The target is a PIN domain-containing protein from Clostridium, possibly just one domain of the full protein. Its binding site spans strands, loops and helices, with hydrophobic side chains flanked by charged ones.

Target sequence: MTYNGKYDCLILDADIYYKLVQFEDINAFVKIIDNITDKAYIHEYVYKEEILTKREQLEQLIAVKKLEILYPRNILDKIGYSVYKDSFKILCEEYIGLENLCKRHGHLGEVYSLAIAKALSITIFMSDEGGLKPIIKRLLNTGINDINMFRLKNIIHWIRHNPECDITRREAKKIFCYTCSKGNIKNRKRCFDDIWKI

The binder was an antibody Fv, starting from these heavy chain (HC) and light chain (LC) variable domains: VH: QVQLVQSGAEVKKPGSSVKVSCKAFGGSLRNMAISWVRQAPGQGLEWMGRILPSFGSTNYAQKFQGRVTLIADKSTNTAYMELSSLRSEDTAVYYCAGGINLGDTRRLDIWGQGTMVTVSS VL: DIQMTQSPSSLSASVGDRVTITCRASQGISTELAWYQQKPEKAPKSLIYAASKLQSGVPSRFSGSGSGTDFTLTISSLQPEDFATYYCQQYYFDESTFGGGTKVEIK

The predicted pose of the binder on its target:
Amino acid sequence: MTYNGKYDCLILDADIYYKLVQFEDINAFVKIIDNITDKAYIHEYVYKEEILTKREQLEQLIAVKKLEILYPRNILDKIGYSVYKDSFKILCEEYIGLENLCKRHGHLGEVYSLAIAKALSITIFMSDEGGLKPIIKRLLNTGINDINMFRLKNIIHWIRHNPECDITRREAKKIFCYTCSKGNIKNRKRCFDDIWKI
Amino acid sequence: QVQLVQSGAEVKKPGSSVKVSCKAFGGSLRNMAISWVRQAPGQGLEWMGRILPSFGSTNYAQKFQGRVTLIADKSTNTAYMELSSLRSEDTAVYYCAGGINLGDTRRLDIWGQGTMVTVSS
Amino acid sequence: DIQMTQSPSSLSASVGDRVTITCRASQGISTELAWYQQKPEKAPKSLIYAASKLQSGVPSRFSGSGSGTDFTLTISSLQPEDFATYYCQQYYFDESTFGGGTKVEIK
């Protein structure tokens, strides 16, 4: 947490972006980001290759500085770029595997985001990818500037305890339950009720 | 429009230190990288270093390594350059300069007005 | 570090002349080169970035070209307000260096 009770910064992936902007009437992305962090980032790859819809909303958020694109070559010094490339390589070898590197629908957005987060010491990664937490702990975290994953359930829990963000229980439930596959809605409703009561 | 406004001229003795401020207006230091460039009288431009306020990272020209310290205070929207162990050859105009976004932190799109530092006994 | 050799160090020209200034880097810097204009007792002003991209508000008579090690700033038709000193700057990775400058004087 920052001095003002906010996180200093965070980086997010395409999945979280889509889930937070899906319901325009809620305006969840802006309400959450304005209250949870001083600055939100996305990696260049996520911006260019993964967020292929909702582009008008994306460009508006960038234009008003609610979201900013990280270009690794332009922001990292030589040492930082080396850390970035090493982190990317390790994640590709141990998490994705070489066979999946030629496929666009692998986990490249998460890998790029984690690699630049490591290089810039960004400690909050917003992603709803369930398998990443143990990978981050094993491969990237050393006890200093550790990366903490902030999944959608963590965001809902945060909303519950931060009423100033102006998101109602009904709106939060809509975000949590109706941004996943239809086969999971019953389980998501039960999980939401458990998150909201604590 | 983002503007960079620097502190006033200083006269310093050899062996002392100087701290020049650079305050940003019309934009947040969090969205910028700030470089420092000096120019001795009648001479060309000399790059001293760069700070990324959002990440606290710095890069210094080798010539100034160990003597220069770059600082950013996000709460006051002000960057600082401190140069220690001053010598007469450090007499120069000192500029802060930077880009208006993190798209390329090494660009010097906007410049402060400059701060004259005179080092004399 | 990367050394920038700028030439000529000075030149005399008349209004309307085509002026060409060059910079050579001691190693490849891709297109990570900028050009600046400085008038006496003023801060430098950005003209060109990424070797060839014109900064907002800069007249189209200014152009830049080059990649790798050899770069050129061209003023297609010199105007009275263009009499100034011009600097190139490499910004390849960590450290930046400026060329020695080119003073453009009235003939």

Numbering is sequential along each chain, and antibody residues are labelled HC or LC. At the start, HC CDR-H1 lay near target D8, D38 and K39, while CDR-H2 covered target Y41, I75, L120 and I122. CDR-H3 ran past target E68 and N74, and the LC met target R73, D77, K78 and Y81.

All structures and outcomes here are computational predictions, and none was checked by experiment. Each design was built from and compared with the best one so far, called the reference.

The first design was HC N31D/G103S. HC N31 in CDR-H1 had hydrogen bonded to target K39, and HC G103 in CDR-H3 to target N74 through its backbone. Predicted affinity was higher, and this became the reference. HC D31 formed a salt bridge with K39, despite sitting near the acidic target E68. HC S103 kept the backbone bond and added packing on target Y71, although neighbouring HC D104 and T105 lost some contact with N74. Either the charge pair or the added packing could account for the gain.

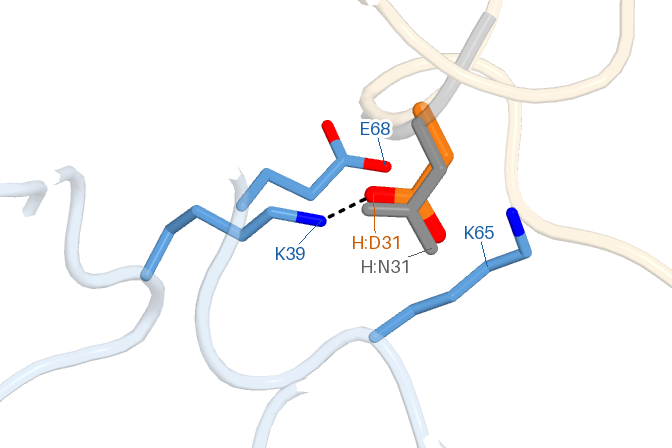
HC N31D near target K39, K65 and E68, with the old side chain in gray, the new one in orange and target residues in blue. Throughout, dashed lines are the polar contacts of just the one model drawn; a bond that most other predictions lack is treated as absent in the text.

HC D31L/L52A changed the aspartate paired with target K39 and a CDR-H2 leucine resting on target I75. This was expected to be a much weaker binder and was dropped. No reliable binding mode emerged, so there were no new contacts to inspect. Leucine cannot pair with a lysine's charge and alanine offers little packing surface, so both changes may have hurt.

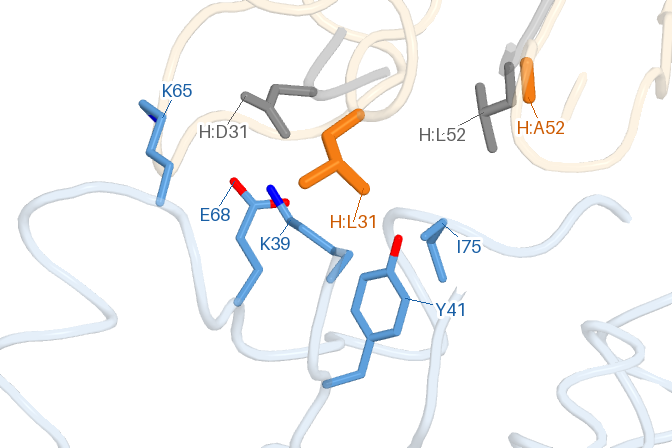
HC D31L/L52A overlaid on the reference pose, with target K39, Y41, K65, E68 and I75.

Next came HC F55D/N101A. HC F55 had been nestled against target Y41, I75, L120 and I122, whereas HC N101 only grazed target K65 and E68. The pair was predicted to destabilize the complex severely, leaving its geometry uncertain. The likelier culprit was trading an aromatic ring for a carboxylate against a hydrophobic patch, though neither change was tried alone.

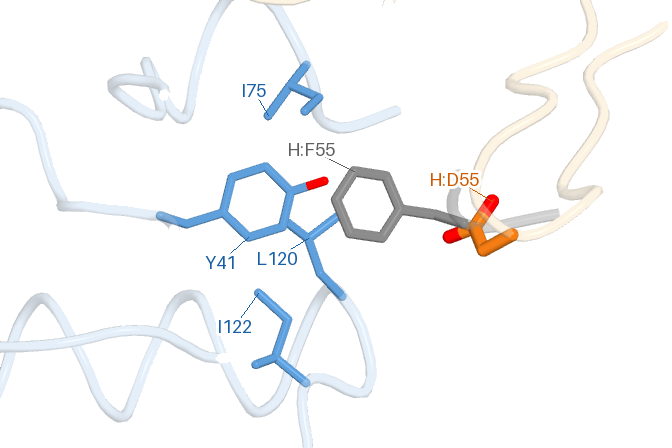
HC F55D overlaid on the reference pose, with target Y41, I75, L120 and I122.

HC L102K replaced a CDR-H3 leucine that lay against target Y41, E68 and I75. Predicted affinity was far lower, and the antibody could not be placed with confidence. Lysine might in principle have paired with E68, but the leucine's nonpolar fit against Y41 and I75 probably mattered more.

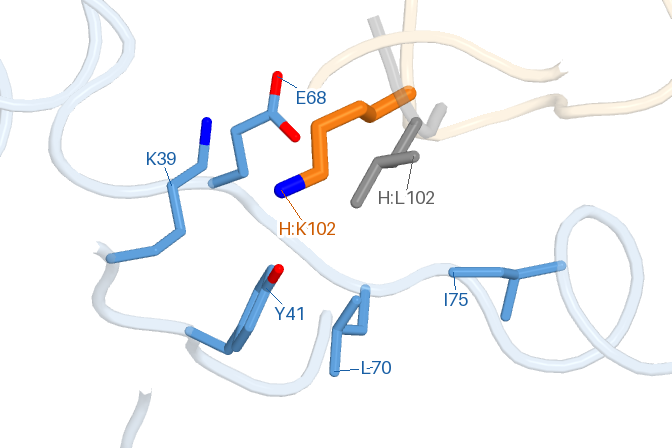
HC L102K overlaid on the reference pose, with target K39, Y41, E68, L70 and I75.

HC L102R put arginine in place of the same leucine, among target Y41, E68 and I75. It too was expected to bind much more weakly, with no dependable arrangement of the complex. Together, the two results suggested that this spot tolerates long, positively charged side chains poorly, even with an acid nearby.

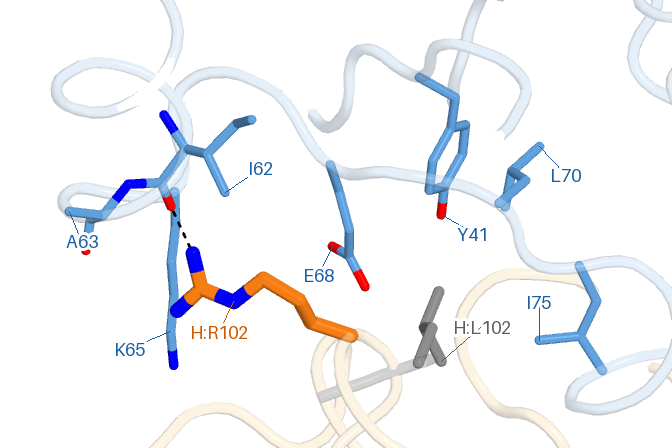
HC L102R with surrounding target residues, including Y41, E68, L70 and I75.

In CDR-L3, LC F93M changed a ring that leaned on target R73, K78 and Y81. Predicted affinity was essentially unchanged, so the reference stayed. The methionine made no persistent contact with the target, while HC R30 picked up packing on target K39. Either the ring contributed less than its contacts implied, or small adjustments elsewhere made up for it.

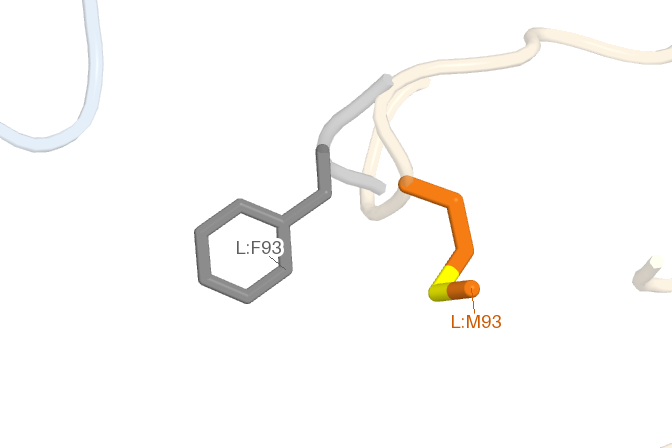
LC F93M, with the earlier binder overlaid on the new pose and no target residue near enough to draw.

HC L52F/R106H followed. HC L52 had touched target I75, and HC R106 had hydrogen bonded to target N74 and the backbone of R73, close to that arginine's positive charge. A large destabilization of the complex was predicted, and no trustworthy structure resulted. Phenylalanine may have crowded I75, or histidine may have been too short to keep the hydrogen bonds.

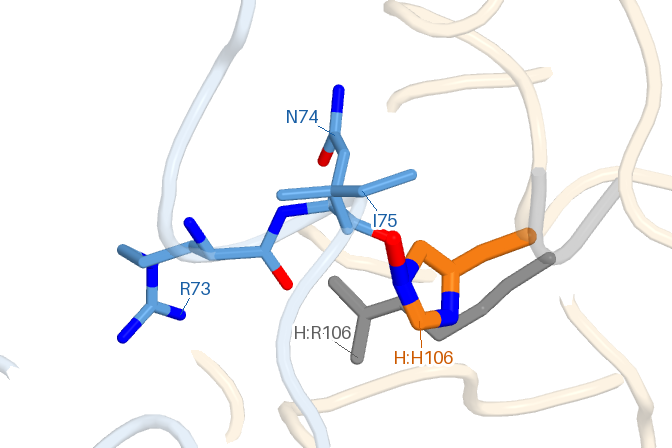
HC R106H with target R73, N74 and I75.

HC R106Q combined with LC F93D altered both the arginine bonded to target R73 and N74 and the ring lying on target R73, K78 and Y81. The result was expected to be a far weaker binder, again without a well-defined complex. Since methionine had been tolerated at LC 93, losing the ring was an unlikely explanation by itself. The new negative charge, the loss of HC R106, or both could have been responsible.

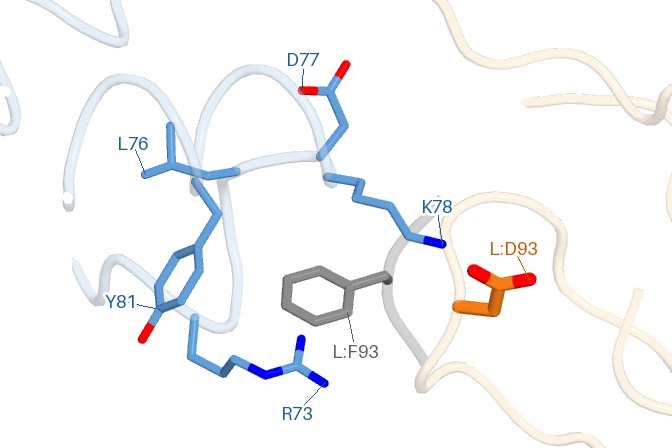
LC F93D overlaid on the reference pose, with target R73, L76, D77, K78 and Y81.

LC D94F changed a CDR-L3 aspartate that sat against target D77 and K78, its charge close to that of D77. This was predicted to stabilize the complex and became the new reference. LC F94 packed on D77 and K78 and also reached target Y81. Nearby, HC S57 gained a hydrogen bond to the target I75 backbone and contact with D77, while HC N59 lost its bond to D77. The ring probably helped by adding packing surface and removing an acid from beside another acid.

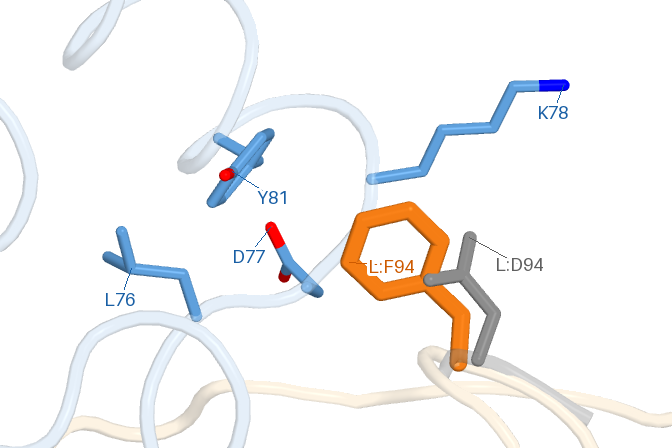
LC D94F, with the earlier binder overlaid on the new pose, beside target L76, D77, K78 and Y81.

HC D31E/L52I made conservative changes to the aspartate bridging to target K39 and the leucine on target I75. Predicted affinity was higher, and both were carried forward. HC E31 now formed salt bridges with target K65 as well as K39, though it remained near E68. HC I52 still rested on I75, and HC R30 regained a salt bridge to target D38. Glutamate's longer reach was a plausible reason, but a contribution from isoleucine could not be excluded.

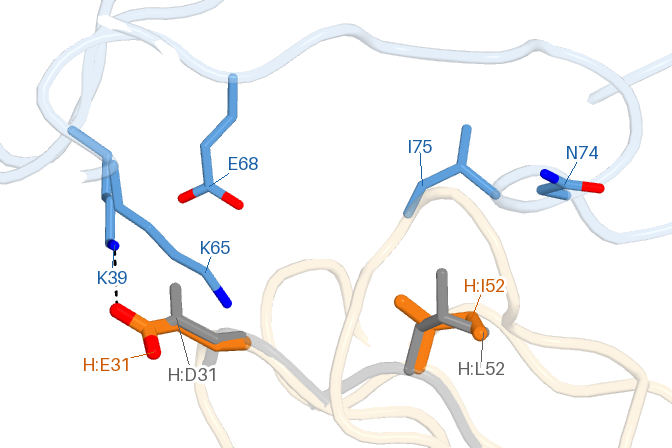
HC D31E/L52I with target K39, K65, E68, N74 and I75.

HC E31L then replaced the glutamate that paired with target K39 and K65. The complex was predicted to be much less stable. Leucine merely brushed target E68, and the salt bridge from HC R30 to target D38 and the backbone bond from HC I100 to target K65 also disappeared. As a lone change, this was good evidence that the charge pairing outweighed any repulsion from E68.

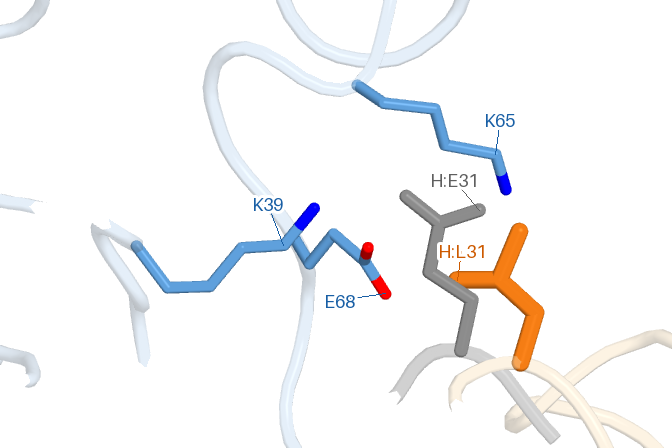
HC E31L with target K39, K65 and E68.

The next design joined HC S103D with LC F94D. The serine had contacted target Y71 and N74, and the phenylalanine target D77, K78 and Y81. Predicted affinity was much lower. HC D103 kept the serine's contacts, and HC D104 and T105 recovered theirs with N74. LC D94 hydrogen bonded to the K78 backbone but no longer reached Y81, and HC S57 and T58 lost their hold on target I75 and D77. Those losses pointed toward the LC change, without proving it.

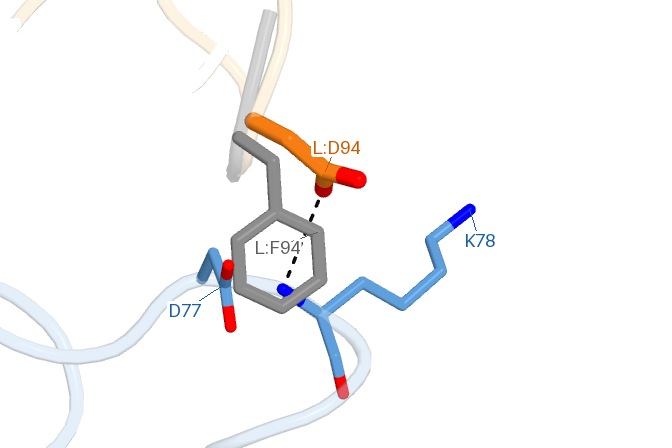
LC F94D, with the earlier binder overlaid on the new pose, beside target D77 and K78.

HC S54Y/T58L changed two CDR-H2 residues, a serine only lightly touching target Y41 and a threonine whose backbone bonded to target D77. This was expected to be a weaker binder and was not kept. HC Y54 made new hydrogen bonds to target D8, and HC L58 retained the backbone bond. HC R106 gained packing on target R73 and N74, while HC E31 lost its packing on K65. The contacts did not clearly explain the decline, though the added bulk may have disturbed the fit.

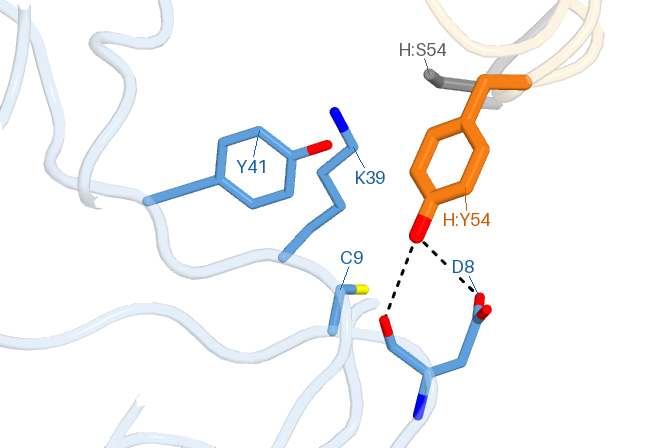
HC S54Y with target D8, C9, K39 and Y41.

LC F94D was also tried alone, replacing the ring on target D77, K78 and Y81. Predicted affinity fell sharply. The aspartate again bonded to the K78 backbone, and the Y81 packing and the HC S57 and T58 contacts were again lost. This suggested that the ring supported the neighbouring HC contacts too. The change was also enough to explain the earlier loss alongside HC S103D, leaving that change's own effect unresolved.

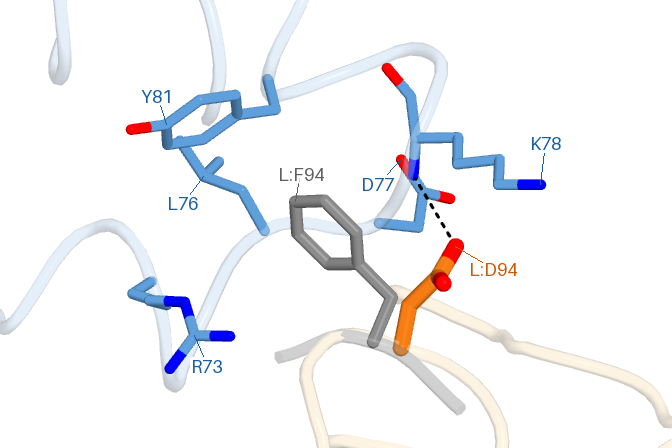
LC F94D with target R73, L76, D77, K78 and Y81.

HC S54A removed the hydroxyl from the serine at the edge of target Y41. It was predicted to stabilize the complex and became the reference. Alanine touched Y41 just as lightly, so the contacts offered no explanation. A small nonpolar group may simply be easier to accommodate there than a hydroxyl without a steady partner.

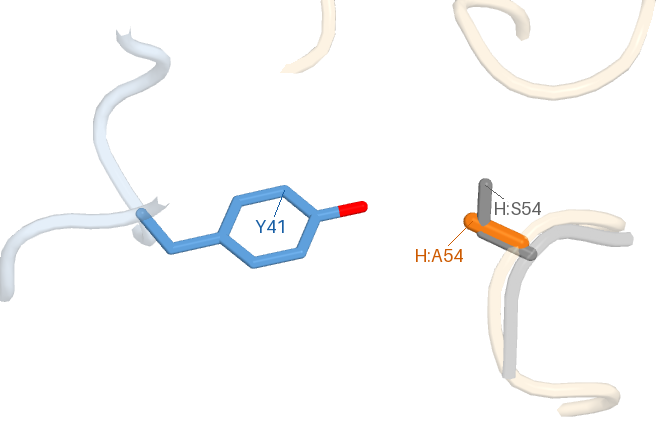
HC S54A beside target Y41.

That design was the best overall, carrying HC N31E/L52I/S54A/G103S and LC D94F. Its predicted affinity was far higher than that of the starting antibody, and its interface was modelled with confidence.

Final sequences: VH: QVQLVQSGAEVKKPGSSVKVSCKAFGGSLREMAISWVRQAPGQGLEWMGRIIPAFGSTNYAQKFQGRVTLIADKSTNTAYMELSSLRSEDTAVYYCAGGINLSDTRRLDIWGQGTMVTVSS VL: DIQMTQSPSSLSASVGDRVTITCRASQGISTELAWYQQKPEKAPKSLIYAASKLQSGVPSRFSGSGSGTDFTLTISSLQPEDFATYYCQQYYFFESTFGGGTKVEIK

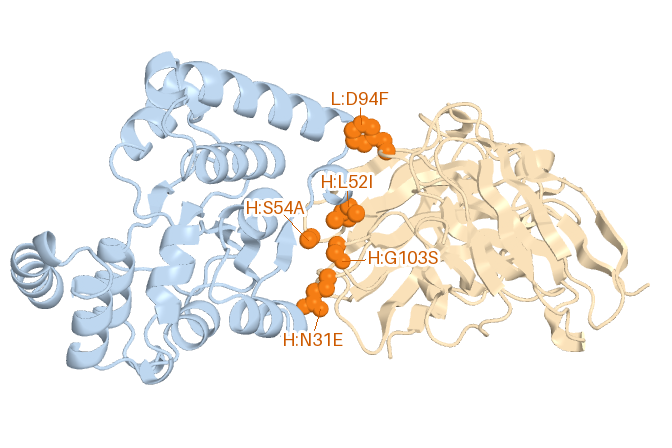
The whole final complex, with the target in pale blue, the antibody in pale orange and side chains that differ from the start as orange spheres.

For this target, the predictions favored a hydrophobic centre with well-matched residues on either side. The clearest preferences were an acid at HC 31, with glutamate reaching both target K39 and K65, leucine over a basic residue at HC 102 against target I75, and phenylalanine at LC 94 against target L76, D77, K78 and Y81. Alanine was preferred to serine at HC 54, while LC 93 tolerated methionine.

With less certainty, because they were only changed in pairs, the predictions also favored an aromatic at HC 55 on the target's Y41, L70, I75, L120 and I122 patch, a medium-sized aliphatic residue at HC 52, serine at HC 103 beside target Y71, and arginine at HC 106 bonding to target N74. They argued against leucine at HC 31, aspartate at LC 94, charges in the hydrophobic centre and, more tentatively, extra bulk in CDR-H2.